# Fitting a nanobody to a mixed aromatic and polar surface of a DUF6497 protein

A surface that mixes hydrophobic side chains with charges and exposed backbone poses a double problem: a binder must cover the nonpolar groups while compensating any polar group that it takes away from water. The site considered here, on a DUF6497 family protein from Roseovarius, is such a surface, built mostly from strands and loops. All structures and binding effects described here are computed, and none is measured.

Target sequence: MSFLALPSVAEPVTLPSGGQVDLHEILTESGDDAKVTRLRYVTIGYAPDAAGQDSTLRDATFLCQNRALPILSQPTDGQTIIISLADRAAPFGVMDASVAQIFEVFTVRNDTCIWEAF

Starting nanobody (VHH): EVQLVESGGGLVQPGGSLRLSCAASGYTFGIDKMGWYRQAPGKGREFVAAIFWSGSTVYADSVKGRFTISRDNSKNTVYLQMNSLRAEDTAVYYCAARQFFSVVKSYWGQGTQVTVSS

Predicted complex (target, then binder):
């Protein structure tokens, strides 16, 4: 099991920005040539879309590099990791304008999260 | 589907300025991120700048301090103010956009030529 969709982990993560997040959900998409893993985080006490983008990108990169890669244990080159930050839990795939949310996409290469701007 | 229409390219002398525009249409969800890539002859596509719905920005090191990205959310239009232009900025500039829920699909414009030549 690389990872299955799991309930949120109890221990919060402190980000380089100083903010805190809880891992709410991990989703692995199958059936394609490329593996996509989504780590969905919920922020504690701040809205991620109101934070400066440099800070949010740094935090998402930190989560990809220091939490997602270790959790996956054997990530494959070319694998996609999506880090999301939201101010509260929301069902995946449901558009809710009241949820402050951002997403960042990374491609794994040589055990490194490479940011995909688009 | 999302369609992107770029404008504002042209020929300019070194040290000059240009302002690129890109208008988005055909979207179903909010446009989370808009930005610019460029491609010089014989080179790969290079990230230039991105701006989120919130107004937060990210720049490539090569353009930081000279280029400014901005957006008008009421028109879903992104702008790139390019100042202190150099010969190495010569490229086709491509607009890019990502909808709020479309994390692995990006939309691209046709490109607009910027030529910096004395």
């Amino acid at each position: 099991m690389s990872f299955l969709a799991l309930p949120s982990v109890a221990e919060p993560v402190t980000l380089p920005s100083g903010g805190q997040v809880d891992l709410h959900e991990i989703l692995t998409e199958s059936g394609d040539d490329a593996k996509v893993t989504r780590l969905r985080y919920v922020t504690i006490g701040y809205a991620p879309d109101a934070a400066g983008q440099d800070s949010t990108l740094r935090d998402a990169t930190f989560l990809c590099q220091n939490r997602a890669l270790p959790i996956l244990s054997q990530p494959t080159d070319g694998q996609t990791i999506i880090i999301s930050l939201a101010d509260r839990a929301a069902p995946f795939g449901v558009m809710d304008a009241s949820v402050a949310q951002i997403f960042e996409v990374f491609t794994v290469r040589n055990d490194t999260c490479i940011w995909e701007a688009f | 589907e999302v369609q992107l229409v770029e404008s504002g390219g042209g020929l300019v002398q070194p040290g000059g300025s240009l302002r690129l525009s890109c208008a988005a249409s055909g979207y179903t969800f909010g446009i989370d991120k808009m930005g610019w890539y460029r491609q010089a002859p014989g080179k790969g596509r290079e990230f230039v700048a991105a701006i989120f719905w919130s107004g937060s920005t990210v720049y490539a090191d090569s353009v930081k301090g000279r280029f400014t990205i901005s957006r008008d959310n009421s028109k879903n239009t992104v702008y790139l103010q390019m100042n202190s232009l150099r010969a190495e900025d010569t490229a086709v500039y491509y607009c890019a956009a990502r909808q709020f829920f479309s994390v692995v699909k990006s939309y691209w414009g046709q490109g607009t030529q910027v030529t910096v030549s004395s």

Residues are numbered sequentially along each chain, without an antibody numbering scheme. In the starting model, the target's last residue, Phe118, lies among binder Lys33, Tyr37, Ala50, Ala96, Arg98 and Ser106. The binder's CDR3 loop also covers target Ile82, Met95 and Phe103, while CDR2 meets target Gln53, Glu104 and Trp115.

Every mutation is in the binder. Each variant is compared by a computed score with the parent sequence, meaning the best design up to that point, and only a superior variant passes its mutations on.

## 1. Position 33

The first variant has arginine in place of Lys33, a CDR1 residue that forms a salt bridge with target Glu104, hydrogen bonds to the backbone of target Ala117 and rests against target Phe118. It is superior by the score and becomes the parent sequence.

Arginine keeps all these interactions, while binder Phe52 gains target Trp115 and binder Ser56 leaves target Gln53. The broad, flat guanidinium group may suit this mix of oxygen atoms and aromatic surface better than an ammonium group does.

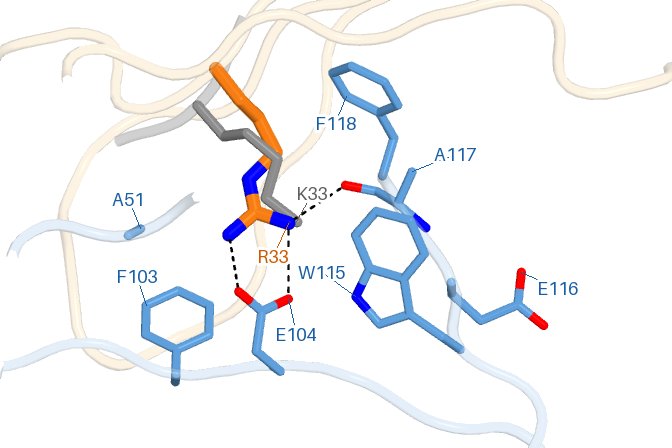
Arginine (orange) in place of Lys33 (gray), with target residues in blue, including Glu104, Ala117 and Phe118. These views use one predicted model apiece and draw its polar contacts as dashes; the description keeps to bonds found in a majority of the models.

## 2. Positions 29, 56 and 96

This variant combines tyrosine in place of Phe29, arginine in place of Ser56 and serine in place of Ala96. The original residues touch target Met95, Gly52 and Phe118, respectively. By the score, the combination is inferior.

The complex cannot be modelled reliably, so the new contacts are unknown. Hydroxyl groups at hydrophobic contacts, or a long side chain close to the target backbone, could each be responsible.

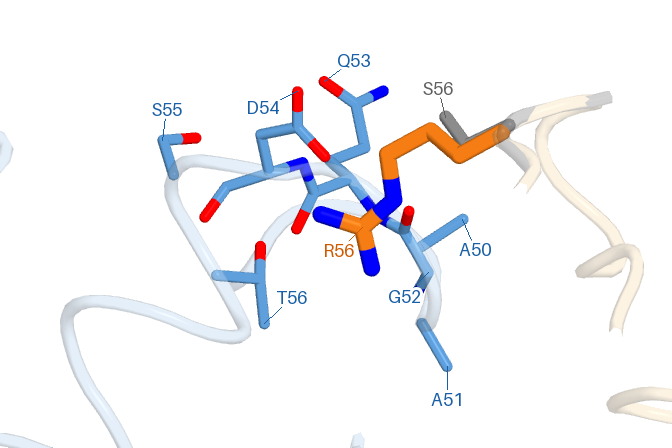
Arginine in place of Ser56, with the variant superimposed on the parent's pose near target Ala51, Gly52 and Gln53.

## 3. Positions 52, 56 and 102

Here the binder has asparagine in place of Phe52 and glycine in place of both Ser56 and Ser102. Phe52 contacts target Ala51, Gly52 and Trp115, Ser56 contacts target Gly52, and Ser102 grazes target Phe103. The variant is superior by the score, and all three mutations are retained.

The binder shifts. Asn52 hydrogen bonds to target Gln53, which Gly56 only brushes, and the Gly102 backbone bonds to target Arg38. Binder Phe47 also gains target Trp115 and Phe118. Smaller side chains may permit this new fit, although their separate contributions are unresolved.

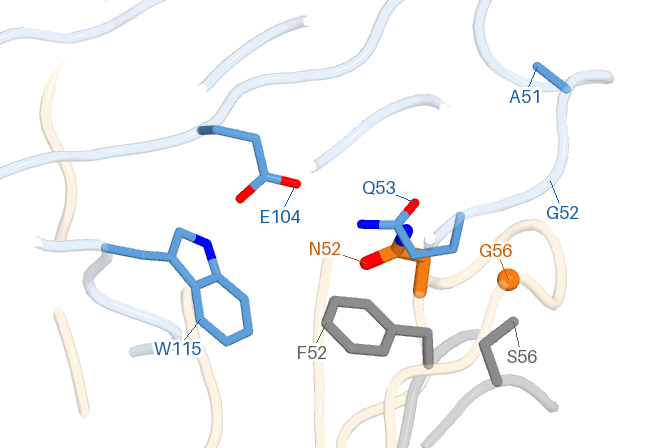
Asparagine in place of Phe52 and glycine in place of Ser56, beside target Gly52, Gln53 and Trp115.

## 4. Position 53

The single mutation is serine in place of Trp53, a CDR2 residue with no persistent target contact. The variant is about level with the parent sequence by the score, so tryptophan stays. Serine finds no stable partner either, which probably explains why so large a change in size matters so little.

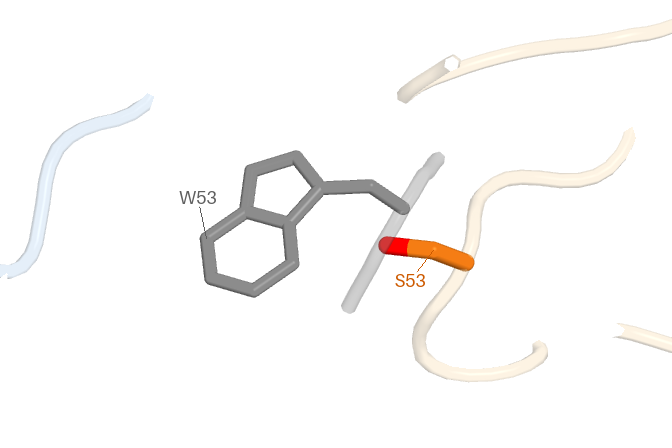
Serine in place of Trp53, with no target residue near enough to be drawn.

## 5. Positions 35 and 100

Alanine in place of Gly35 accompanies leucine in place of Phe100. Gly35 scarcely reaches target Phe118, while Phe100 lies against target Ile82 and Phe103. Superior by the score, this variant becomes the parent sequence.

In a shifted pose, the Ala35 methyl group meets target Phe118. Leu100 contacts target Phe103 and Val105, and its backbone bonds to target Arg38. Binder Arg33 now bonds to the backbone of target Phe103, and binder Trp53 reaches target Asp49. Closer hydrophobic packing is a plausible cause, but this comparison cannot divide the credit.

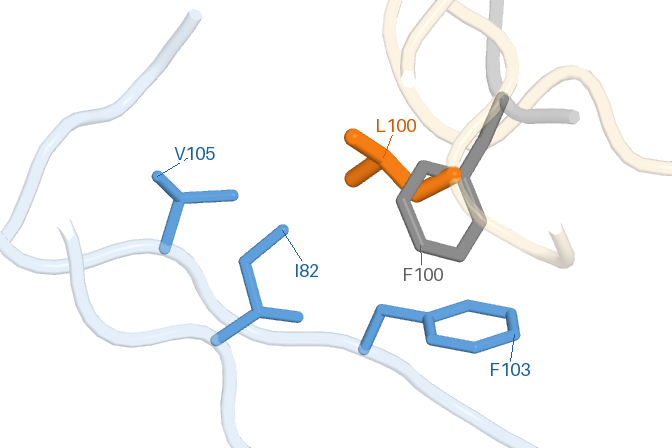
Leucine in place of Phe100, among target Ile82, Phe103 and Val105.

## 6. Position 35

Glycine in place of Ala35 removes the methyl group that touches target Phe118. The result is inferior by the score.

Glycine hardly reaches the ring, and contacts of binder Trp53 with target Asp49 and of binder Val103 with target Phe92 disappear. Since nothing else is mutated, alanine itself contributes, probably by filling a small gap beside the ring. It may also stiffen the local backbone.

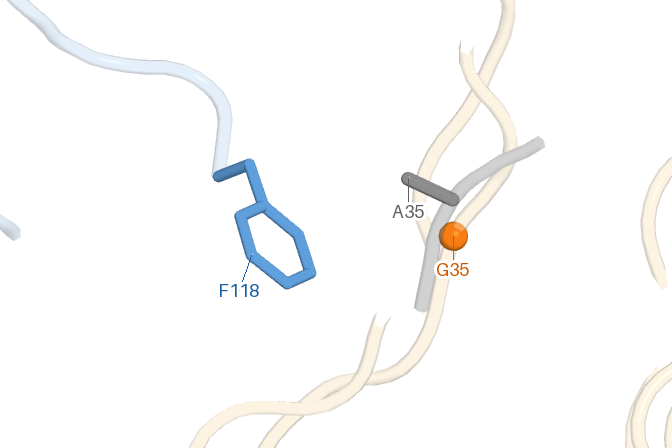
Glycine in place of Ala35, beside target Phe118.

## 7. Positions 35 and 52

Glycine in place of Ala35 is now paired with tyrosine in place of Asn52. Ala35 contacts target Phe118, and Asn52 in the current pose only skims target Gln53 and Glu104. The pair is inferior by the score.

The binder moves, and Tyr52 lies against both polar residues, hydrogen bonding to target Glu104. However, Gly35 barely reaches target Phe118, and binder Arg98 loses its bond to that residue's backbone. These losses may offset whatever tyrosine offers.

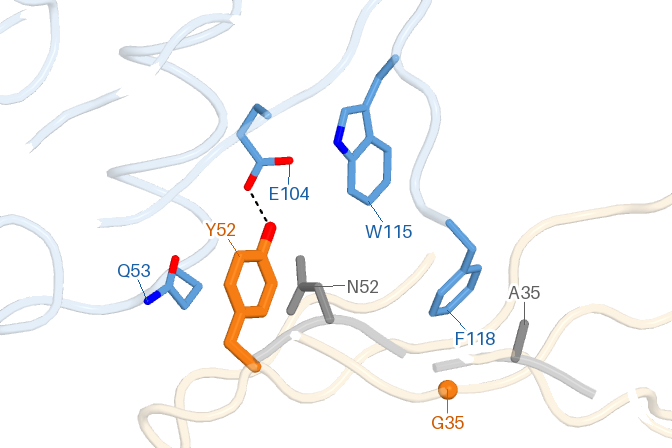
Tyrosine in place of Asn52 and glycine in place of Ala35, with target Gln53, Glu104, Trp115 and Phe118.

## 8. Position 33

This variant carries asparagine in place of Arg33, which bonds to the backbone of target Phe103 and lies along target Phe118. It is far inferior by the score.

Asn33 still touches Phe118 but lacks the hydrogen bond, and binder Arg98 loses its own backbone partner. A new bond from binder Asn52 to target Glu104 does not compensate. A short, neutral amide probably lacks the reach and charge suited to this acidic neighbourhood.

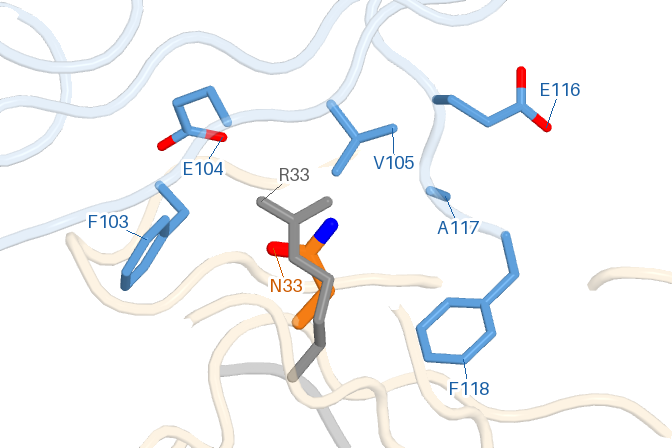
Asparagine in place of Arg33, near target Phe103, Glu104 and Phe118.

## 9. Positions 53 and 100

Serine in place of Trp53 is combined with tyrosine in place of Leu100. Trp53 now contacts target Asp49 and Ile102, while Leu100 touches target Phe103 and Val105 and bonds through its backbone to target Arg38. The variant proves inferior by the score.

Tyr100 preserves the leucine's contacts, but Ser53 has no lasting partner, and binder Val103 leaves target Phe92. The cost could come from lost packing or from a hydroxyl group entering a nonpolar patch.

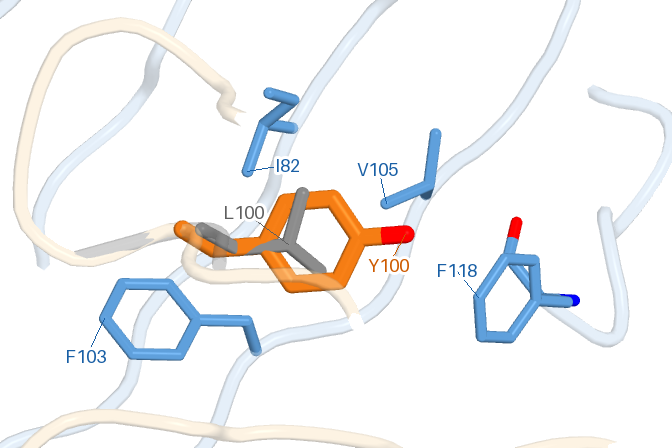
Tyrosine in place of Leu100, with target Ile82, Phe103, Val105 and Phe118.

## 10. Position 98

The mutation is methionine in place of Arg98, a CDR3 residue that both leans on target Phe118 and hydrogen bonds to its backbone. By the score, this variant is far inferior.

Methionine preserves the packing without the bond, and binder Arg33 switches from the backbone of target Phe103 to that of Val105. Because Phe118 ends the modelled chain, its terminal carboxylate plausibly favors a positively charged donor, which methionine cannot supply.

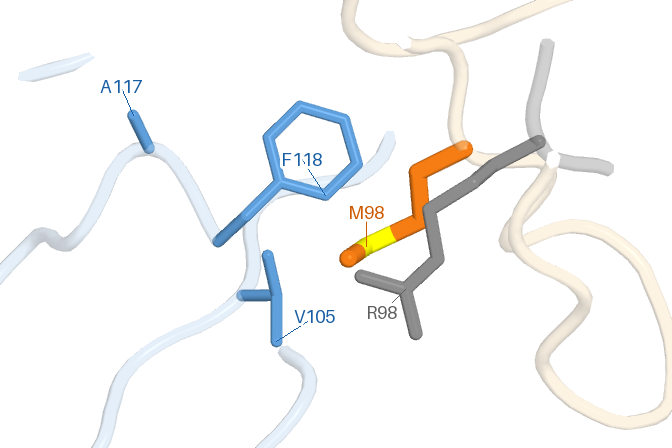
Methionine in place of Arg98, near target Val105, Ala117 and Phe118.

## 11. Positions 29, 33 and 54

This variant has tyrosine in place of Phe29, lysine in place of Arg33 and aspartate in place of Ser54. Phe29 contacts target Met95 and Ala97, Arg33 engages target Phe103 and Phe118, and Ser54 grazes target Gln53. The combination is far inferior by the score.

Tyr29 makes no sustained contact, and Asp54 only brushes target Ile102. Lys33 keeps Phe118 but trades the Phe103 backbone bond for a salt bridge with target Glu104. Lysine likely contributes to the decline, given variant 1, although the other mutations may too.

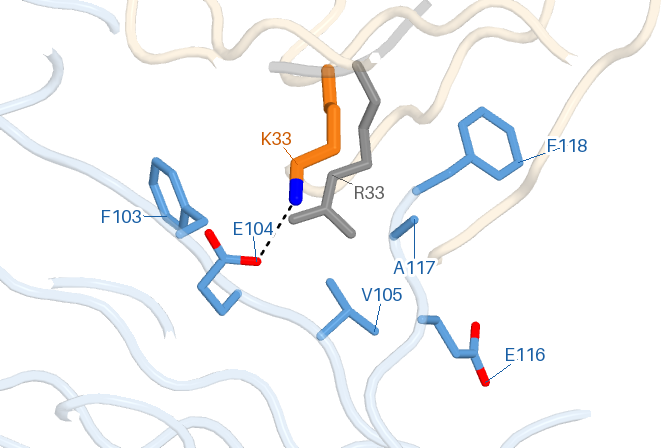
Lysine in place of Arg33, with target Phe103, Glu104 and Phe118.

## 12. Positions 96 and 100

Lysine in place of Ala96 comes with methionine in place of Leu100. Ala96 adjoins target Phe118, and Leu100 engages target Arg38, Phe103 and Val105. The variant is far inferior by the score.

No dependable binding geometry emerges. A long, charged residue could crowd the space around Phe118, but no contacts confirm this, and methionine's effect is not isolated.

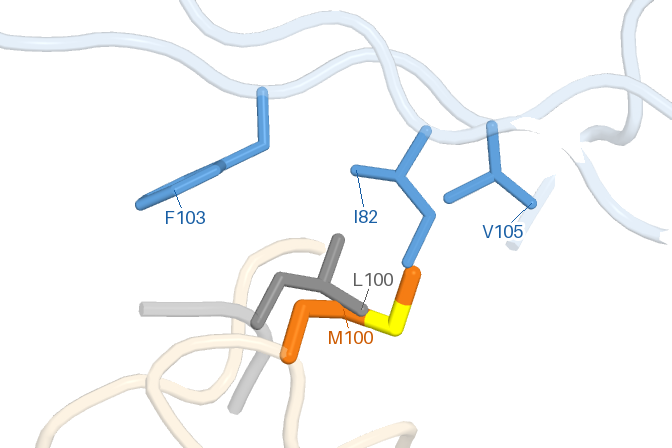
Methionine in place of Leu100, with target Ile82, Phe103 and Val105.

## 13. Positions 29 and 102

Aspartate appears in place of both Phe29, which touches target Met95 and Ala97, and Gly102, whose backbone bonds to target Arg38. Judged by the score, the result is far inferior.

The binder repositions, leaving Asp29 without a steady partner and Asp102 only marginally touching Arg38, with no salt bridge. Binder Arg98 also releases the target Phe118 backbone. Aspartate may be too polar at position 29, or may disturb a loop shape that glycine allows at 102.

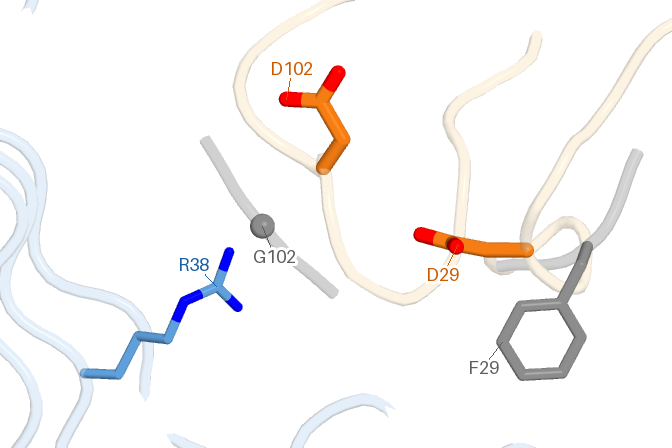
Aspartate in place of Gly102 and Phe29, with target Arg38 drawn and the parent binder superimposed on the new pose.

## 14. Positions 52 and 103

Tyrosine in place of Asn52 is joined by proline in place of Val103. Asn52 lightly touches target Gln53 and Glu104, and Val103 rests on target Phe92. This variant is superior by the score, and both mutations enter the parent sequence.

Tyr52 lies against target Ala117 and bonds to its backbone, while Pro103 keeps the Phe92 contact. Binder Trp53 exchanges target Asp49 for Met95. Tyrosine's reach, a CDR3 loop stiffened by proline, or both may explain the gain.

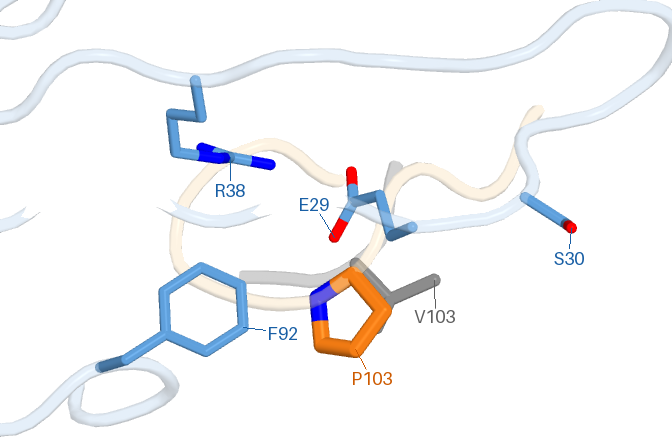
Proline in place of Val103, near target Glu29, Arg38 and Phe92.

## 15. Positions 35 and 54

The variant has glycine in place of both Ala35, which contacts target Phe118, and Ser54, which skims target Asp49 and Ile102. It is far inferior by the score.

Gly35 scarcely meets Phe118, and Gly54 has no regular contact. The pose changes, with binder Arg33 returning to target Glu104 and Ala117, while binder Tyr52 loses Ala117 and binder Asp32 loses target Phe103. The missing methyl group is the likelier cause, given variant 6.

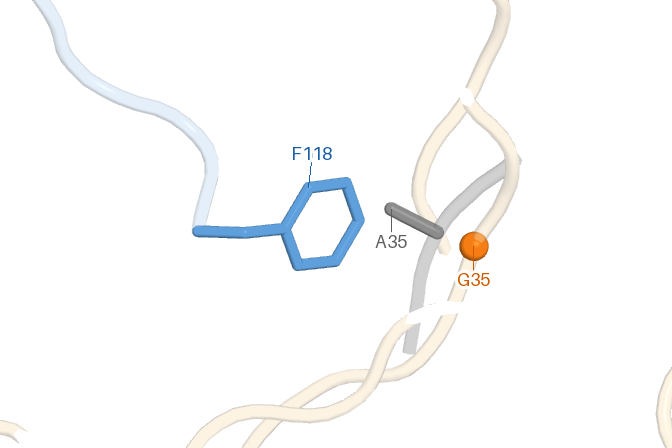
Glycine in place of Ala35 beside target Phe118, with the parent binder superimposed on the new pose.

## 16. Position 35

Glycine in place of Ala35, the neighbour of target Phe118, is now the only mutation. By the score, the variant is far inferior.

Gly35 again makes only marginal contact. Binder Phe47 and Ala50 meet Phe118 instead, but Tyr52 loses target Ala117 and Phe29 loses target Met95. This mutation alone thus produces a large decline, suggesting that the methyl group helps position the target's terminus for the surrounding interactions.

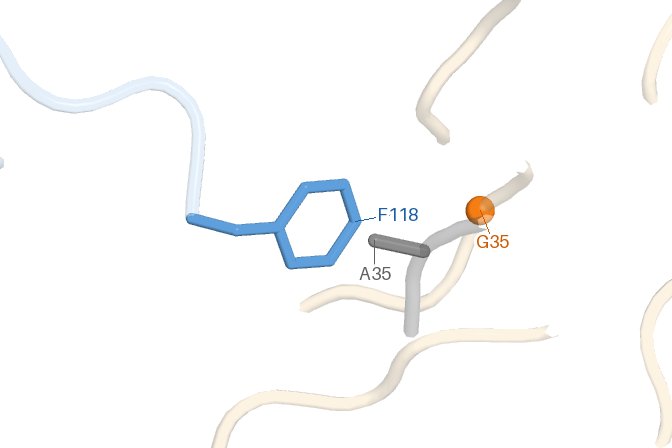
Glycine in place of Ala35, next to target Phe118.

## 17. Position 100

This variant restores phenylalanine in place of Leu100, which contacts target Phe103 and Val105 and makes a backbone bond to target Arg38. The two designs are roughly equivalent by the score, and leucine is kept.

Phe100 maintains those interactions and adds target Ile82, with mixed gains and losses elsewhere. The patch apparently accepts either hydrophobic side chain, which points to Ala35 as the main contributor in variant 5.

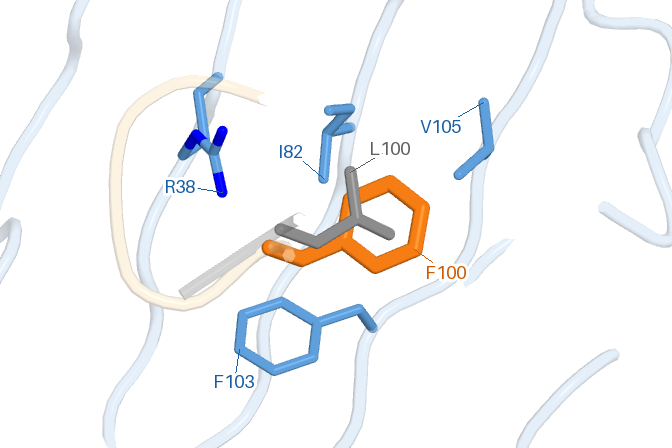
Phenylalanine in place of Leu100, with target Arg38, Ile82, Phe103 and Val105.

## 18. Positions 29, 53 and 54

The mutations are valine in place of Phe29, serine in place of Trp53 and glycine in place of Ser54. Both aromatic residues touch target Met95, while Ser54 grazes target Asp49 and Ile102. The variant is superior by the score and replaces the parent sequence.

Val29 retains Met95, whereas Ser53 and Gly54 make no consistent contact. Binder Phe101 leaves target Phe103 and gains target Gly93 and Val94. Reduced bulk may let CDR3 settle against this target loop, but no single mutation can be credited.

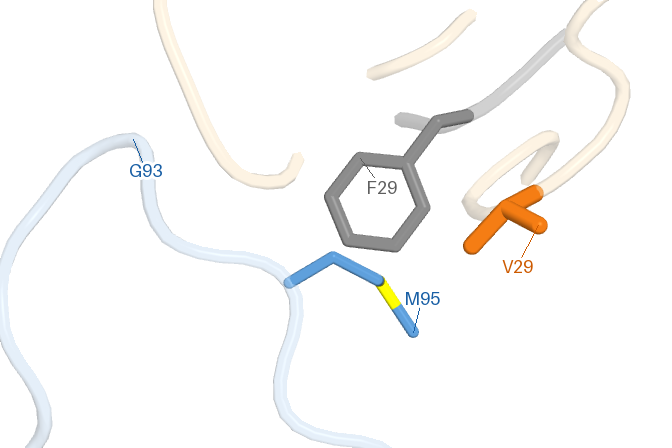
Valine in place of Phe29, near target Gly93 and Met95.

## The resulting design and the preferences of the site

Variant 18 is the best design overall. It is far superior to the starting nanobody by the score, and its interface is predicted with confidence. It differs from the start by Val29, Arg33, Ala35, Tyr52, Ser53, Gly54, Gly56, Leu100, Gly102 and Pro103.

Final sequence: EVQLVESGGGLVQPGGSLRLSCAASGYTVGIDRMAWYRQAPGKGREFVAAIYSGGGTVYADSVKGRFTISRDNSKNTVYLQMNSLRAEDTAVYYCAARQLFGPVKSYWGQGTQVTVSS

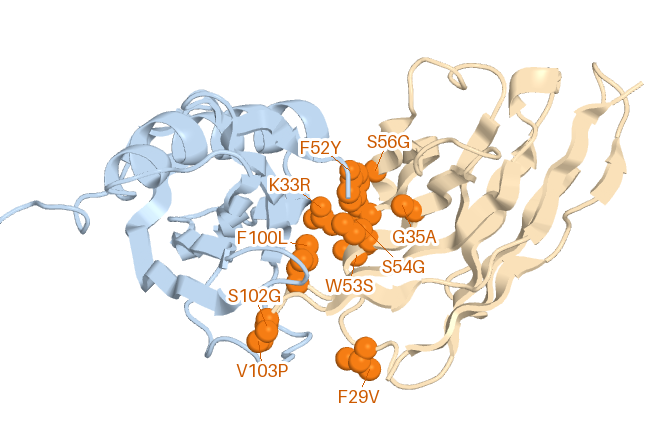
The whole final complex, with the target pale blue, the binder pale orange and side chains that differ from the start as orange spheres.

The predictions most clearly favor a close enclosure of target Phe118. Binder Ala35, Tyr37 and Ala96 line it, while Arg33 and Arg98 combine packing with hydrogen bonds to the backbones of target Phe103 and Phe118, respectively. Single mutations support alanine at 35 and arginine at both 33 and 98.

Around this centre, the models favor a hydrophobic residue at binder position 100, either leucine or phenylalanine, over target Phe103. Nonpolar Val29 and Phe101 cover target Met95, Pro103 meets target Phe92, and Tyr52 reaches the backbone of target Ala117. The CDR3 backbone supplies hydrogen bonds to target Glu29, Arg38 and Gly93, and small residues suffice at binder positions 53, 54 and 56. Most of these outer choices arise in combination, so their individual value is less certain.

The predictions disfavor glycine at binder position 35 and the neutral replacements tried for either arginine. More tentatively, they disfavor polar residues at 29 and 96 and aspartate at 102. A salt bridge to target Glu104 is no guarantee of improvement, since it appears in several inferior variants and is absent from the final model. Predicted binding instead tends to follow a snug fit around the terminal phenylalanine and well-placed hydrogen bonds to the target backbone.